# Reading an antibody interface with a RelE/StbE toxin

A tryptophan, with its broad aromatic ring, sits on a strand near the N-terminus of our target, a bacterial type II toxin-antitoxin mRNA interferase of the RelE/StbE family. Around it, strands, loops and lysine-rich helices form the site facing an antibody Fv.

Target sequence: MEIIWGSSFKKAYKKITKADPQLKNKIIKCLGLFANDPFHSSLNTHKLSGKLKDLWAFSVDNDCRVVFNFLDDGNVIMVDIGKHDEVY

Starting antibody: VH: QVQLVQSGSELKKPGASVKVSCKASGYTDTSHSTHWVRQAPGQGLEWMGWISTKNSRTTYADDFKGRFVFSLDTSVSTAYLQISSLKAEDTAVYYCARISEDVVELAYWGQGTLVTVSS VL: DIVMTQSPLSLPVTPGEPASISCKSSQSSDDDELSKLLRAWYLQKPGQSPQLLIYWASNRASGVPDRFSGSGSGTDFTLKISRVEAEDVGVYYCKQSNIRVAFGQGTKLEIK

In silico complex, binder last:
Amino acid sequence: MEIIWGSSFKKAYKKITKADPQLKNKIIKCLGLFANDPFHSSLNTHKLSGKLKDLWAFSVDNDCRVVFNFLDDGNVIMVDIGKHDEVY
Amino acid sequence: QVQLVQSGSELKKPGASVKVSCKASGYTDTSHSTHWVRQAPGQGLEWMGWISTKNSRTTYADDFKGRFVFSLDTSVSTAYLQISSLKAEDTAVYYCARISEDVVELAYWGQGTLVTVSS
Amino acid sequence: DIVMTQSPLSLPVTPGEPASISCKSSQSSDDDELSKLLRAWYLQKPGQSPQLLIYWASNRASGVPDRFSGSGSGTDFTLKISRVEAEDVGVYYCKQSNIRVAFGQGTKLEIK
Repeated sequence: MEIIWGSSFKKAYKKITKADPQLKNKIIKCLGLFANDPFHSSLNTHKLSGKLKDLWAFSVDNDCRVVFNFLDDGNVIMVDIGKHDEVY
Repeated sequence: QVQLVQSGSELKKPGASVKVSCKASGYTDTSHSTHWVRQAPGQGLEWMGWISTKNSRTTYADDFKGRFVFSLDTSVSTAYLQISSLKAEDTAVYYCARISEDVVELAYWGQGTLVTVSS
Repeated sequence: DIVMTQSPLSLPVTPGEPASISCKSSQSSDDDELSKLLRAWYLQKPGQSPQLLIYWASNRASGVPDRFSGSGSGTDFTLKISRVEAEDVGVYYCKQSNIRVAFGQGTKLEIK
């Protein structure tokens, strides 16, 4: 299982980390933790419902989320990152 | 401080089984996964896979799917590696390791367990 | 899928001289900062467990002397020791984490 960094995710990541340097450190830690343990309890990894029903999310903090999906080949694709209202 | 203490060395015959233990102290088991790494004599490090202490989810490296089984006993903060149908090529030092959340890398390593398989 | 290739595999060094170890991966992320999240260096001294030296490509782990430095991006990463000391003897491994872990083959550093 490998992580693929989607183009939308990379664009959103650069935008949010440029705007908030303190949030960048939290995002980096969570991405590293996810890369070693996607279901680590601190990430609160969960499946999404409704419009995003085939996607998953994990939390950076109470407000910031990463959206991703599992691929058929067992890989993971990072789809988006942002504040709750911006990604849901 | 976080410590990982592994069980002692084992001498086994081909076809036998072995169970290596890795006891953790210094943090909660629900926060970290345990990785297993093999090192055959004179060889490099081989990642075998990991088991989540939260939910017992496992990932095995392709070469370790089958005879190698990870398990947990959270009541004693201990992870296990069981190897069945031992072969001579299973002779190696087996390490357990855990991530440090501060640096998000495998910073905590057990002392290693030598398993020797000979006829 | 990801193959980590180290060079050299054997590195004899005179005490006080610099040393450099290269690690190349068969694949990388497109983003320079994200590629660094996945890179670490370990030292295994004779008879010991591996110890973390460098994480996120360039950050020294606690207690690691500043003569050790890591750098690189994309597929090409380097560990440098500015002045080798006798205690630096051992095997150096680069590592990539991307849910699945890959180690390089190791570079054995020896004093000549």

All structures here are model-generated, and all effects on binding are predicted from them, not measured. Numbering runs sequentially along each chain, and antibody residues are marked heavy-chain or light-chain. Each variant is built from, and compared with, the best design so far, the incumbent.

## 1. What does heavy-chain S52->Y / light-chain I99->R do?

The calculation strongly disfavors it and cannot place the antibody reliably. Heavy-chain S52 only grazes target D37, but light-chain I99, in CDR-L3, lies among target M1, I3, A35, P38 and V76. A charge probably suits that greasy pocket poorly, though the tyrosine may also be responsible.

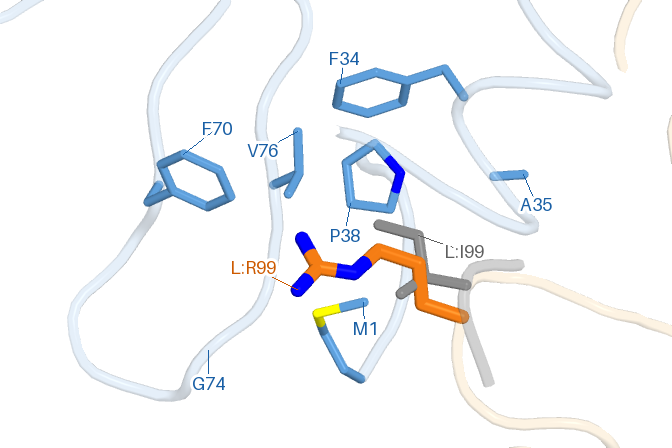
Light-chain I99->R near target M1, A35, P38 and V76, with the old side chain gray, the new one orange and target residues blue. The close-ups each come from a single predicted structure, whose polar contacts are dashed; the text counts only contacts that most of the models share.

## 2. How does heavy-chain K54->Y fare?

Predicted binding is essentially unchanged. This CDR-H2 lysine skims target S41, whereas tyrosine rests against F39. Light-chain R100 meanwhile loses its backbone hydrogen bond to target M1, perhaps offsetting the gain.

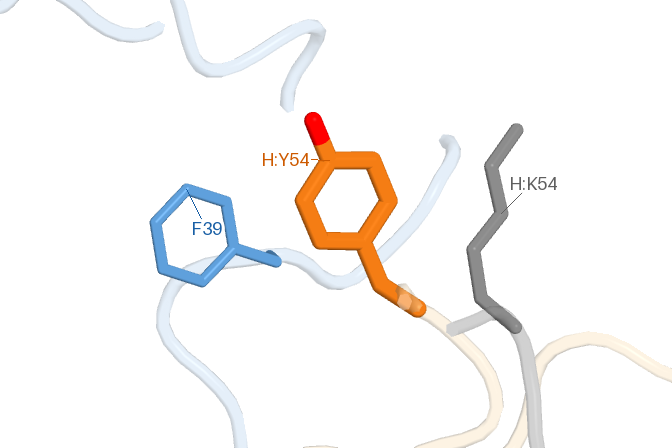
Heavy-chain K54->Y beside target F39, with the old binder overlaid on the new pose.

## 3. And next door, heavy-chain N55->M?

The score rates it about level with the incumbent. Methionine turns a glancing contact with target F39 into real packing, so simply reaching that ring seems insufficient.

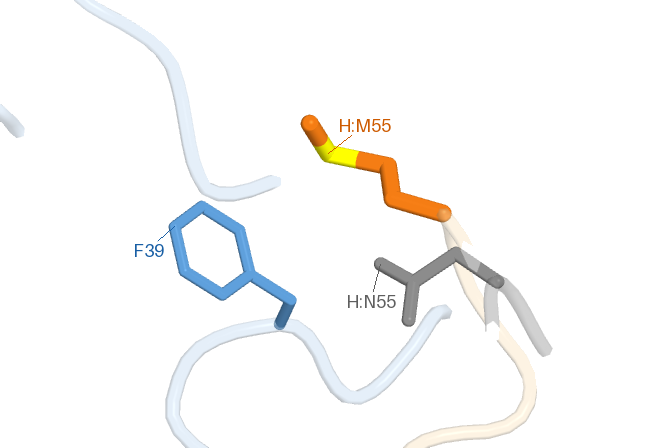
Heavy-chain N55->M beside target F39.

## 4. What follows from heavy-chain N55->I / light-chain S97->T?

The pair is predicted to stabilize the complex and joins the incumbent. Isoleucine meets target F39, and the CDR-L3 threonine settles against N36, which serine only brushed. Light-chain I2 leaves target E2, and the light-chain R100 backbone bond to M1 goes. Both branched side chains plausibly fill space better, but neither can be credited alone.

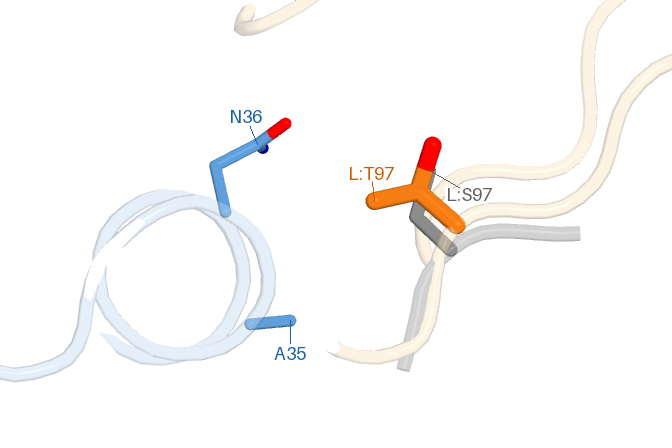
Light-chain S97->T beside target A35 and N36.

## 5. How about heavy-chain S31->I / light-chain L34->A?

This variant is far inferior by the score, with no dependable binding geometry. Heavy-chain S31 has no steady contact in the incumbent, while light-chain L34, in CDR-L1, covers target W5 and Y13. Uncovering those rings is the likelier cause, although the swaps are not separated.

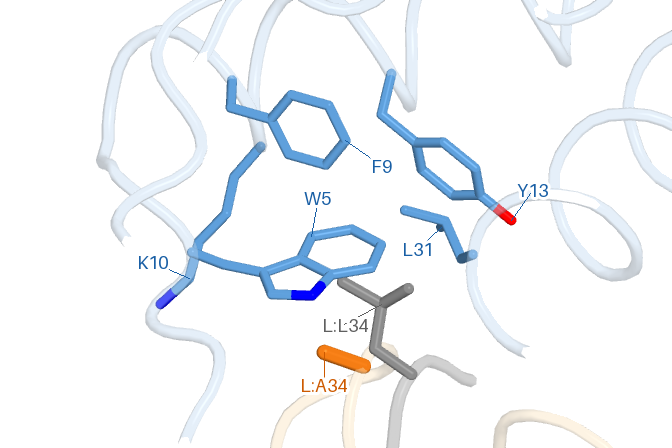
Light-chain L34->A near target W5, F9 and Y13.

## 6. What comes of heavy-chain S31->L / light-chain Q27->Y?

The modelled interaction stays about as strong. Leucine, like serine, finds no lasting partner. Where glutamine grazed target E2, tyrosine hydrogen-bonds to the I3 backbone, and light-chain S29 gains contact with W5. These additions do not explain the flat result.

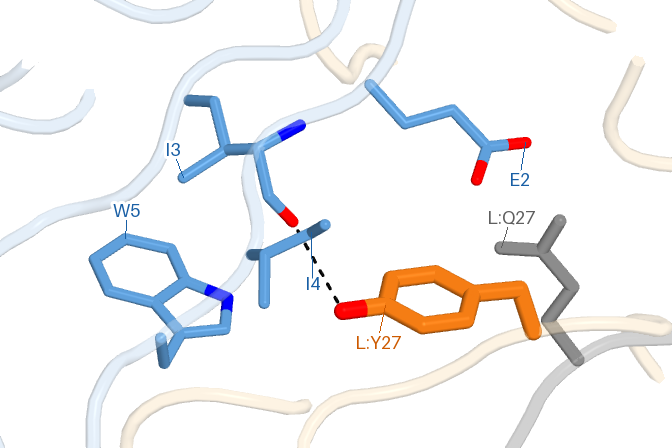
Light-chain Q27->Y near target E2, I3 and W5.

## 7. What happens with light-chain N98->L?

Predicted binding is sharply reduced, and the model finds no trustworthy placement. This CDR-L3 asparagine lies against target E2 and I3 and hydrogen-bonds to the I3 backbone. Leucine is similar in size but cannot make that bond, which suggests the strand needs a polar partner here.

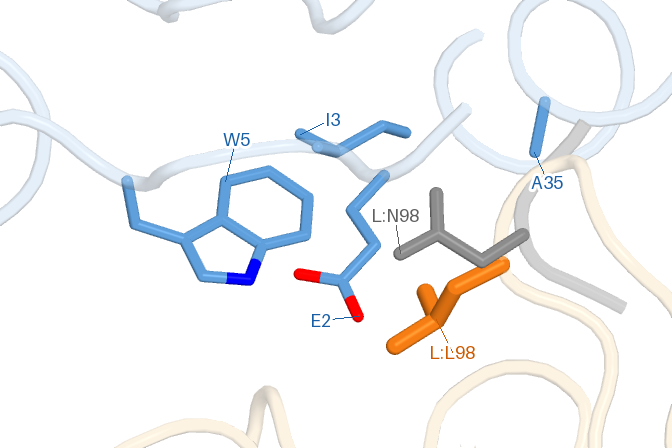
Light-chain N98->L near target E2, I3 and W5.

## 8. Where does heavy-chain S31->R / light-chain L37->V lead?

The modelled interaction gets weaker. Arginine merely brushes target S41. In CDR-L1, valine touches target I28 instead of leucine's partners, W5 and L31. Light-chain E33 also loses target Y13, and heavy-chain W50 loses D37. Valine may be too short, though the arginine could contribute.

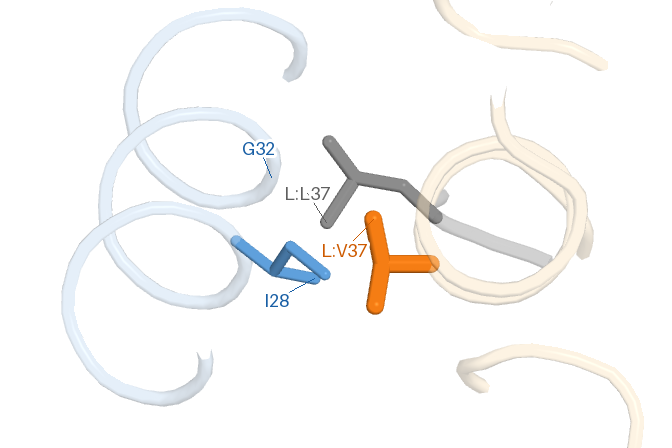
Light-chain L37->V near target I28 and G32, with the old binder overlaid on the new pose.

## 9. What about light-chain L37->I / L38->Y?

The calculation disfavors this pair. Isoleucine keeps target W5 but trades L31 for I28. Tyrosine gives up leucine's contact with A35 and lies against I28 and G32, hydrogen-bonding to their backbones. Light-chain E33 again loses target Y13. The original leucines may fit this helix better, but either swap could be responsible.

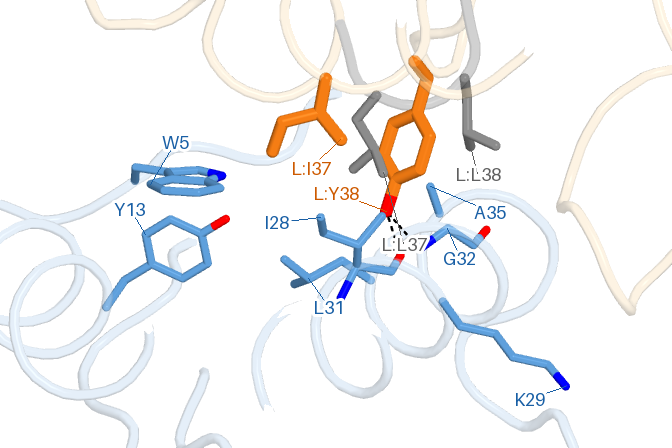
Light-chain L37->I / L38->Y near target W5, I28, L31, G32 and A35.

## 10. What is the effect of heavy-chain H35->V?

It is predicted to destabilize the complex severely, leaving the docking uncertain. The histidine only skims target N36, so contacts do not explain this. It may support the neighboring loops from within the antibody.

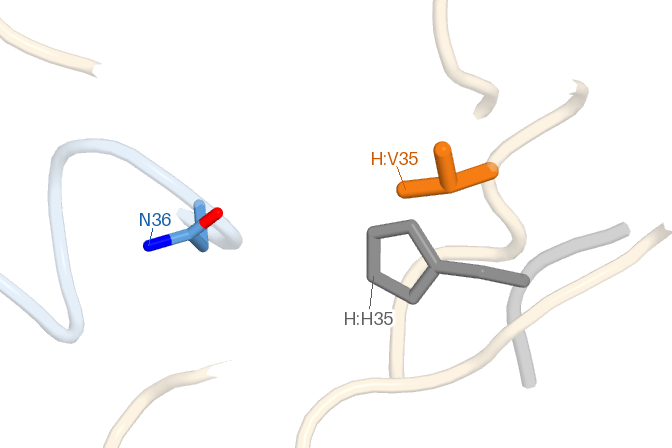
Heavy-chain H35->V near target N36.

## 11. How does light-chain I99->L compare?

Predicted binding is improved, and the swap is carried forward. In the incumbent, isoleucine touches target M1, I3 and A35. Leucine keeps these and the backbone hydrogen bond with A35, and also reaches E2, F34, P38 and V76. Heavy-chain R57 gains a salt bridge with target D37. Branching farther from the backbone apparently fits the pocket better.

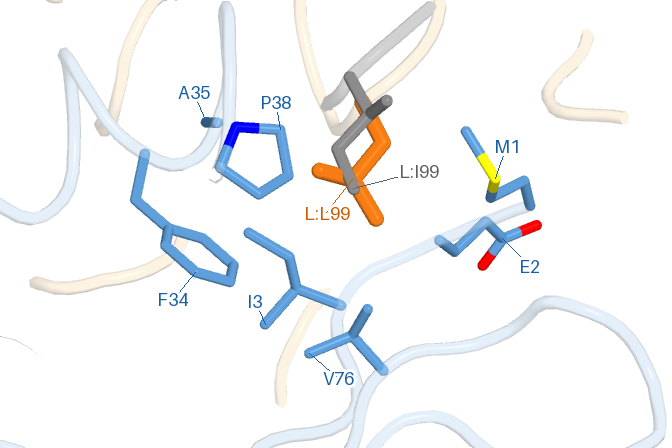
Light-chain I99->L among target M1, I3, F34, A35, P38 and V76.

## 12. What does heavy-chain V104->L bring?

It is superior by the score and becomes the incumbent. Like valine, this CDR-H3 leucine lies along target K29, G32 and L33, but its backbone now hydrogen-bonds to N36. The longer side chain may seat the loop better against the helix.

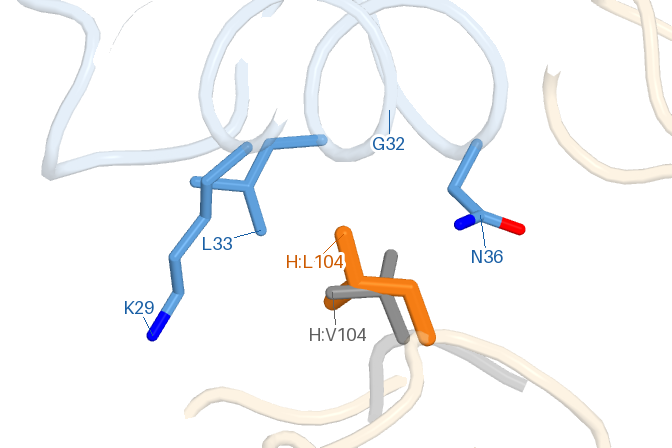
Heavy-chain V104->L beside target K29, G32, L33 and N36.

## 13. And heavy-chain R57->M?

The modelled interaction gets much weaker. Methionine keeps target F39 and adds F70, but cannot form arginine's salt bridge with D37. Heavy-chain W50 slides from target D37 to P38, and light-chain contacts with target M1 and W5 loosen. Extra nonpolar contact seems a poor substitute for the charge pair.

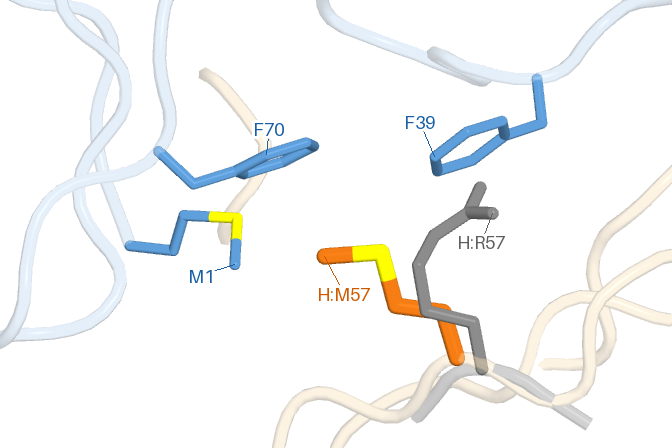
Heavy-chain R57->M near target F39 and F70, with the old binder overlaid on the new pose.

## 14. How does light-chain N98->T turn out?

The calculation heavily disfavors it. Threonine still touches target E2 but loses I3 and the hydrogen bond to its backbone. Taken with the leucine variant, this suggests the position needs asparagine's reach as well as its polarity.

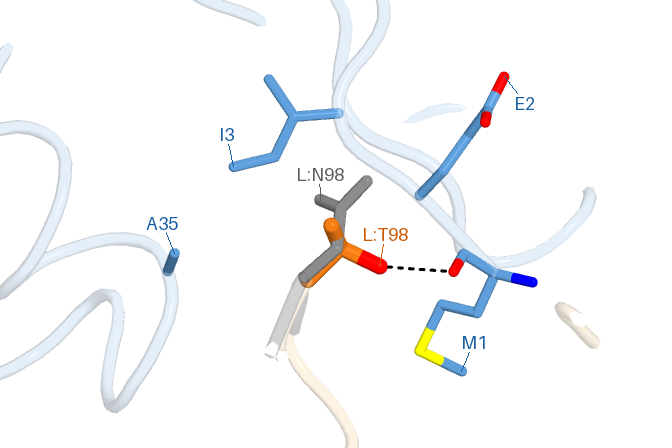
Light-chain N98->T near target E2 and I3.

## 15. What results from light-chain D30->L?

Predicted binding is reduced. This CDR-L1 aspartate has no steady partner in the incumbent, while leucine meets target W5, F9, K10 and Y13. However, the pose shifts: heavy-chain R57 loses its salt bridge to target D37, and heavy-chain L104 leaves G32. The local gain apparently costs more elsewhere.

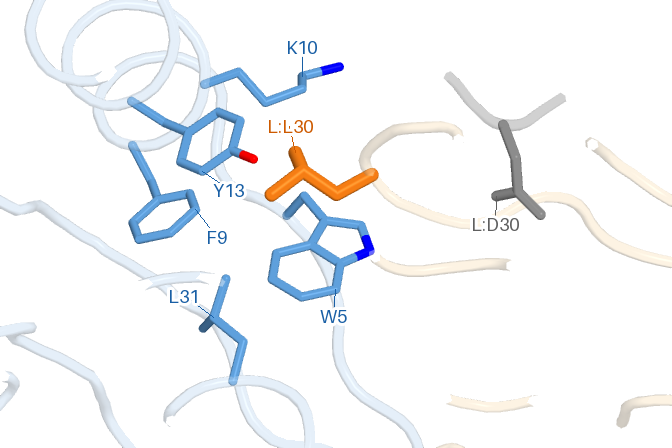
Light-chain D30->L near target W5, F9, K10 and Y13, with the old binder overlaid on the new pose.

## 16. What about light-chain L99->W?

The swap is predicted to destabilize the complex greatly. Tryptophan keeps most of leucine's partners and reaches target F70, but loses A35 and its backbone hydrogen bond. The heavy-chain R57 salt bridge and the heavy-chain L104 bond to target N36 also disappear. The ring is probably too bulky to let the antibody sit as before.

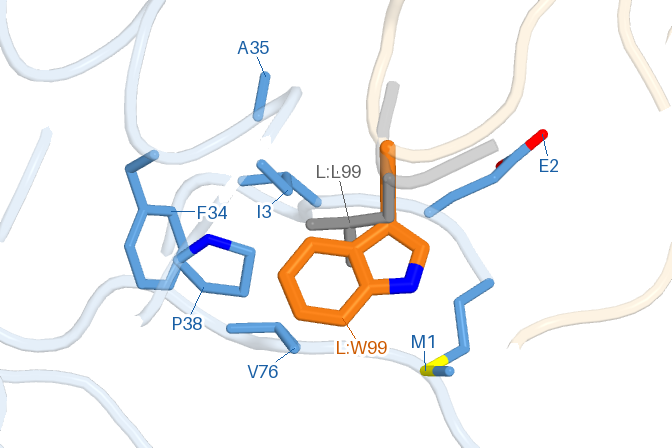
Light-chain L99->W among target M1, I3, F34, A35, P38 and V76.

## 17. What does heavy-chain K54->Y / R57->M give?

It scores as far inferior to the incumbent. Tyrosine reaches target F39 where lysine had no steady contact, and methionine touches F39 and F70. Heavy-chain S33 now hydrogen-bonds to target D37, but the salt bridge is gone. Since heavy-chain R57->M alone fares similarly, it is the likely cause.

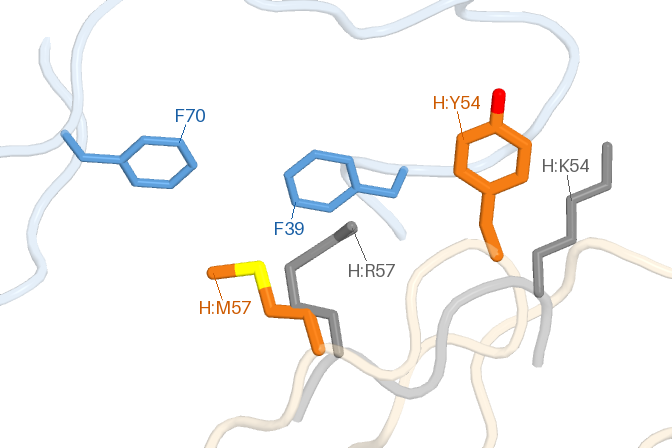
Heavy-chain K54->Y / R57->M near target F39 and F70, with the old binder overlaid on the new pose.

## What does this target want?

The best design is variant 12, carrying heavy-chain N55->I / V104->L and light-chain S97->T / I99->L. Its interface is confidently modelled, and its predicted binding is much improved over the start.

Final antibody: VH: QVQLVQSGSELKKPGASVKVSCKASGYTDTSHSTHWVRQAPGQGLEWMGWISTKISRTTYADDFKGRFVFSLDTSVSTAYLQISSLKAEDTAVYYCARISEDVLELAYWGQGTLVTVSS VL: DIVMTQSPLSLPVTPGEPASISCKSSQSSDDDELSKLLRAWYLQKPGQSPQLLIYWASNRASGVPDRFSGSGSGTDFTLKISRVEAEDVGVYYCKQTNLRVAFGQGTKLEIK

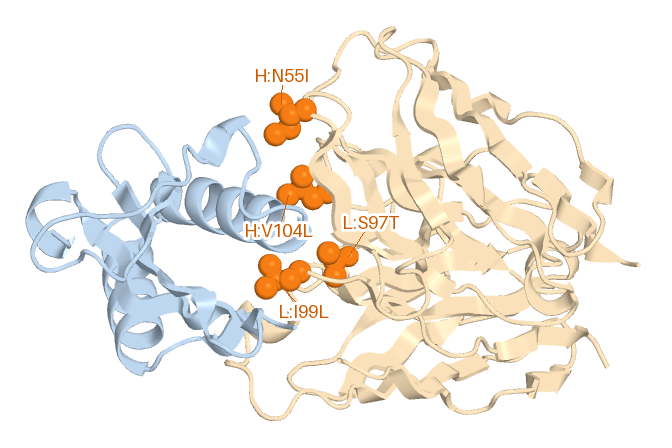
The whole final complex, with the target pale blue, the binder pale orange and side chains that differ from the start as orange spheres.

The predictions favor leucine at light-chain 99, filling the pocket around target I3, F34 and V76, and at heavy-chain 104, against the helix. They favor asparagine at light-chain 98 for the target I3 backbone, arginine at heavy-chain 57 for target D37, and keeping heavy-chain H35.

With evidence only from paired swaps, they also favor heavy-chain I55 with light-chain T97, and leucines at light-chain 34, 37 and 38 over target W5, Y13 and the helix around G32. Light-chain D31 and E33 pair with target K14 and K24 in the model, but neither was varied.

The calculation argues against great bulk, and probably charge, in the pocket, and against adding nonpolar contact at the expense of the backbone hydrogen bonds or the salt bridge to target D37.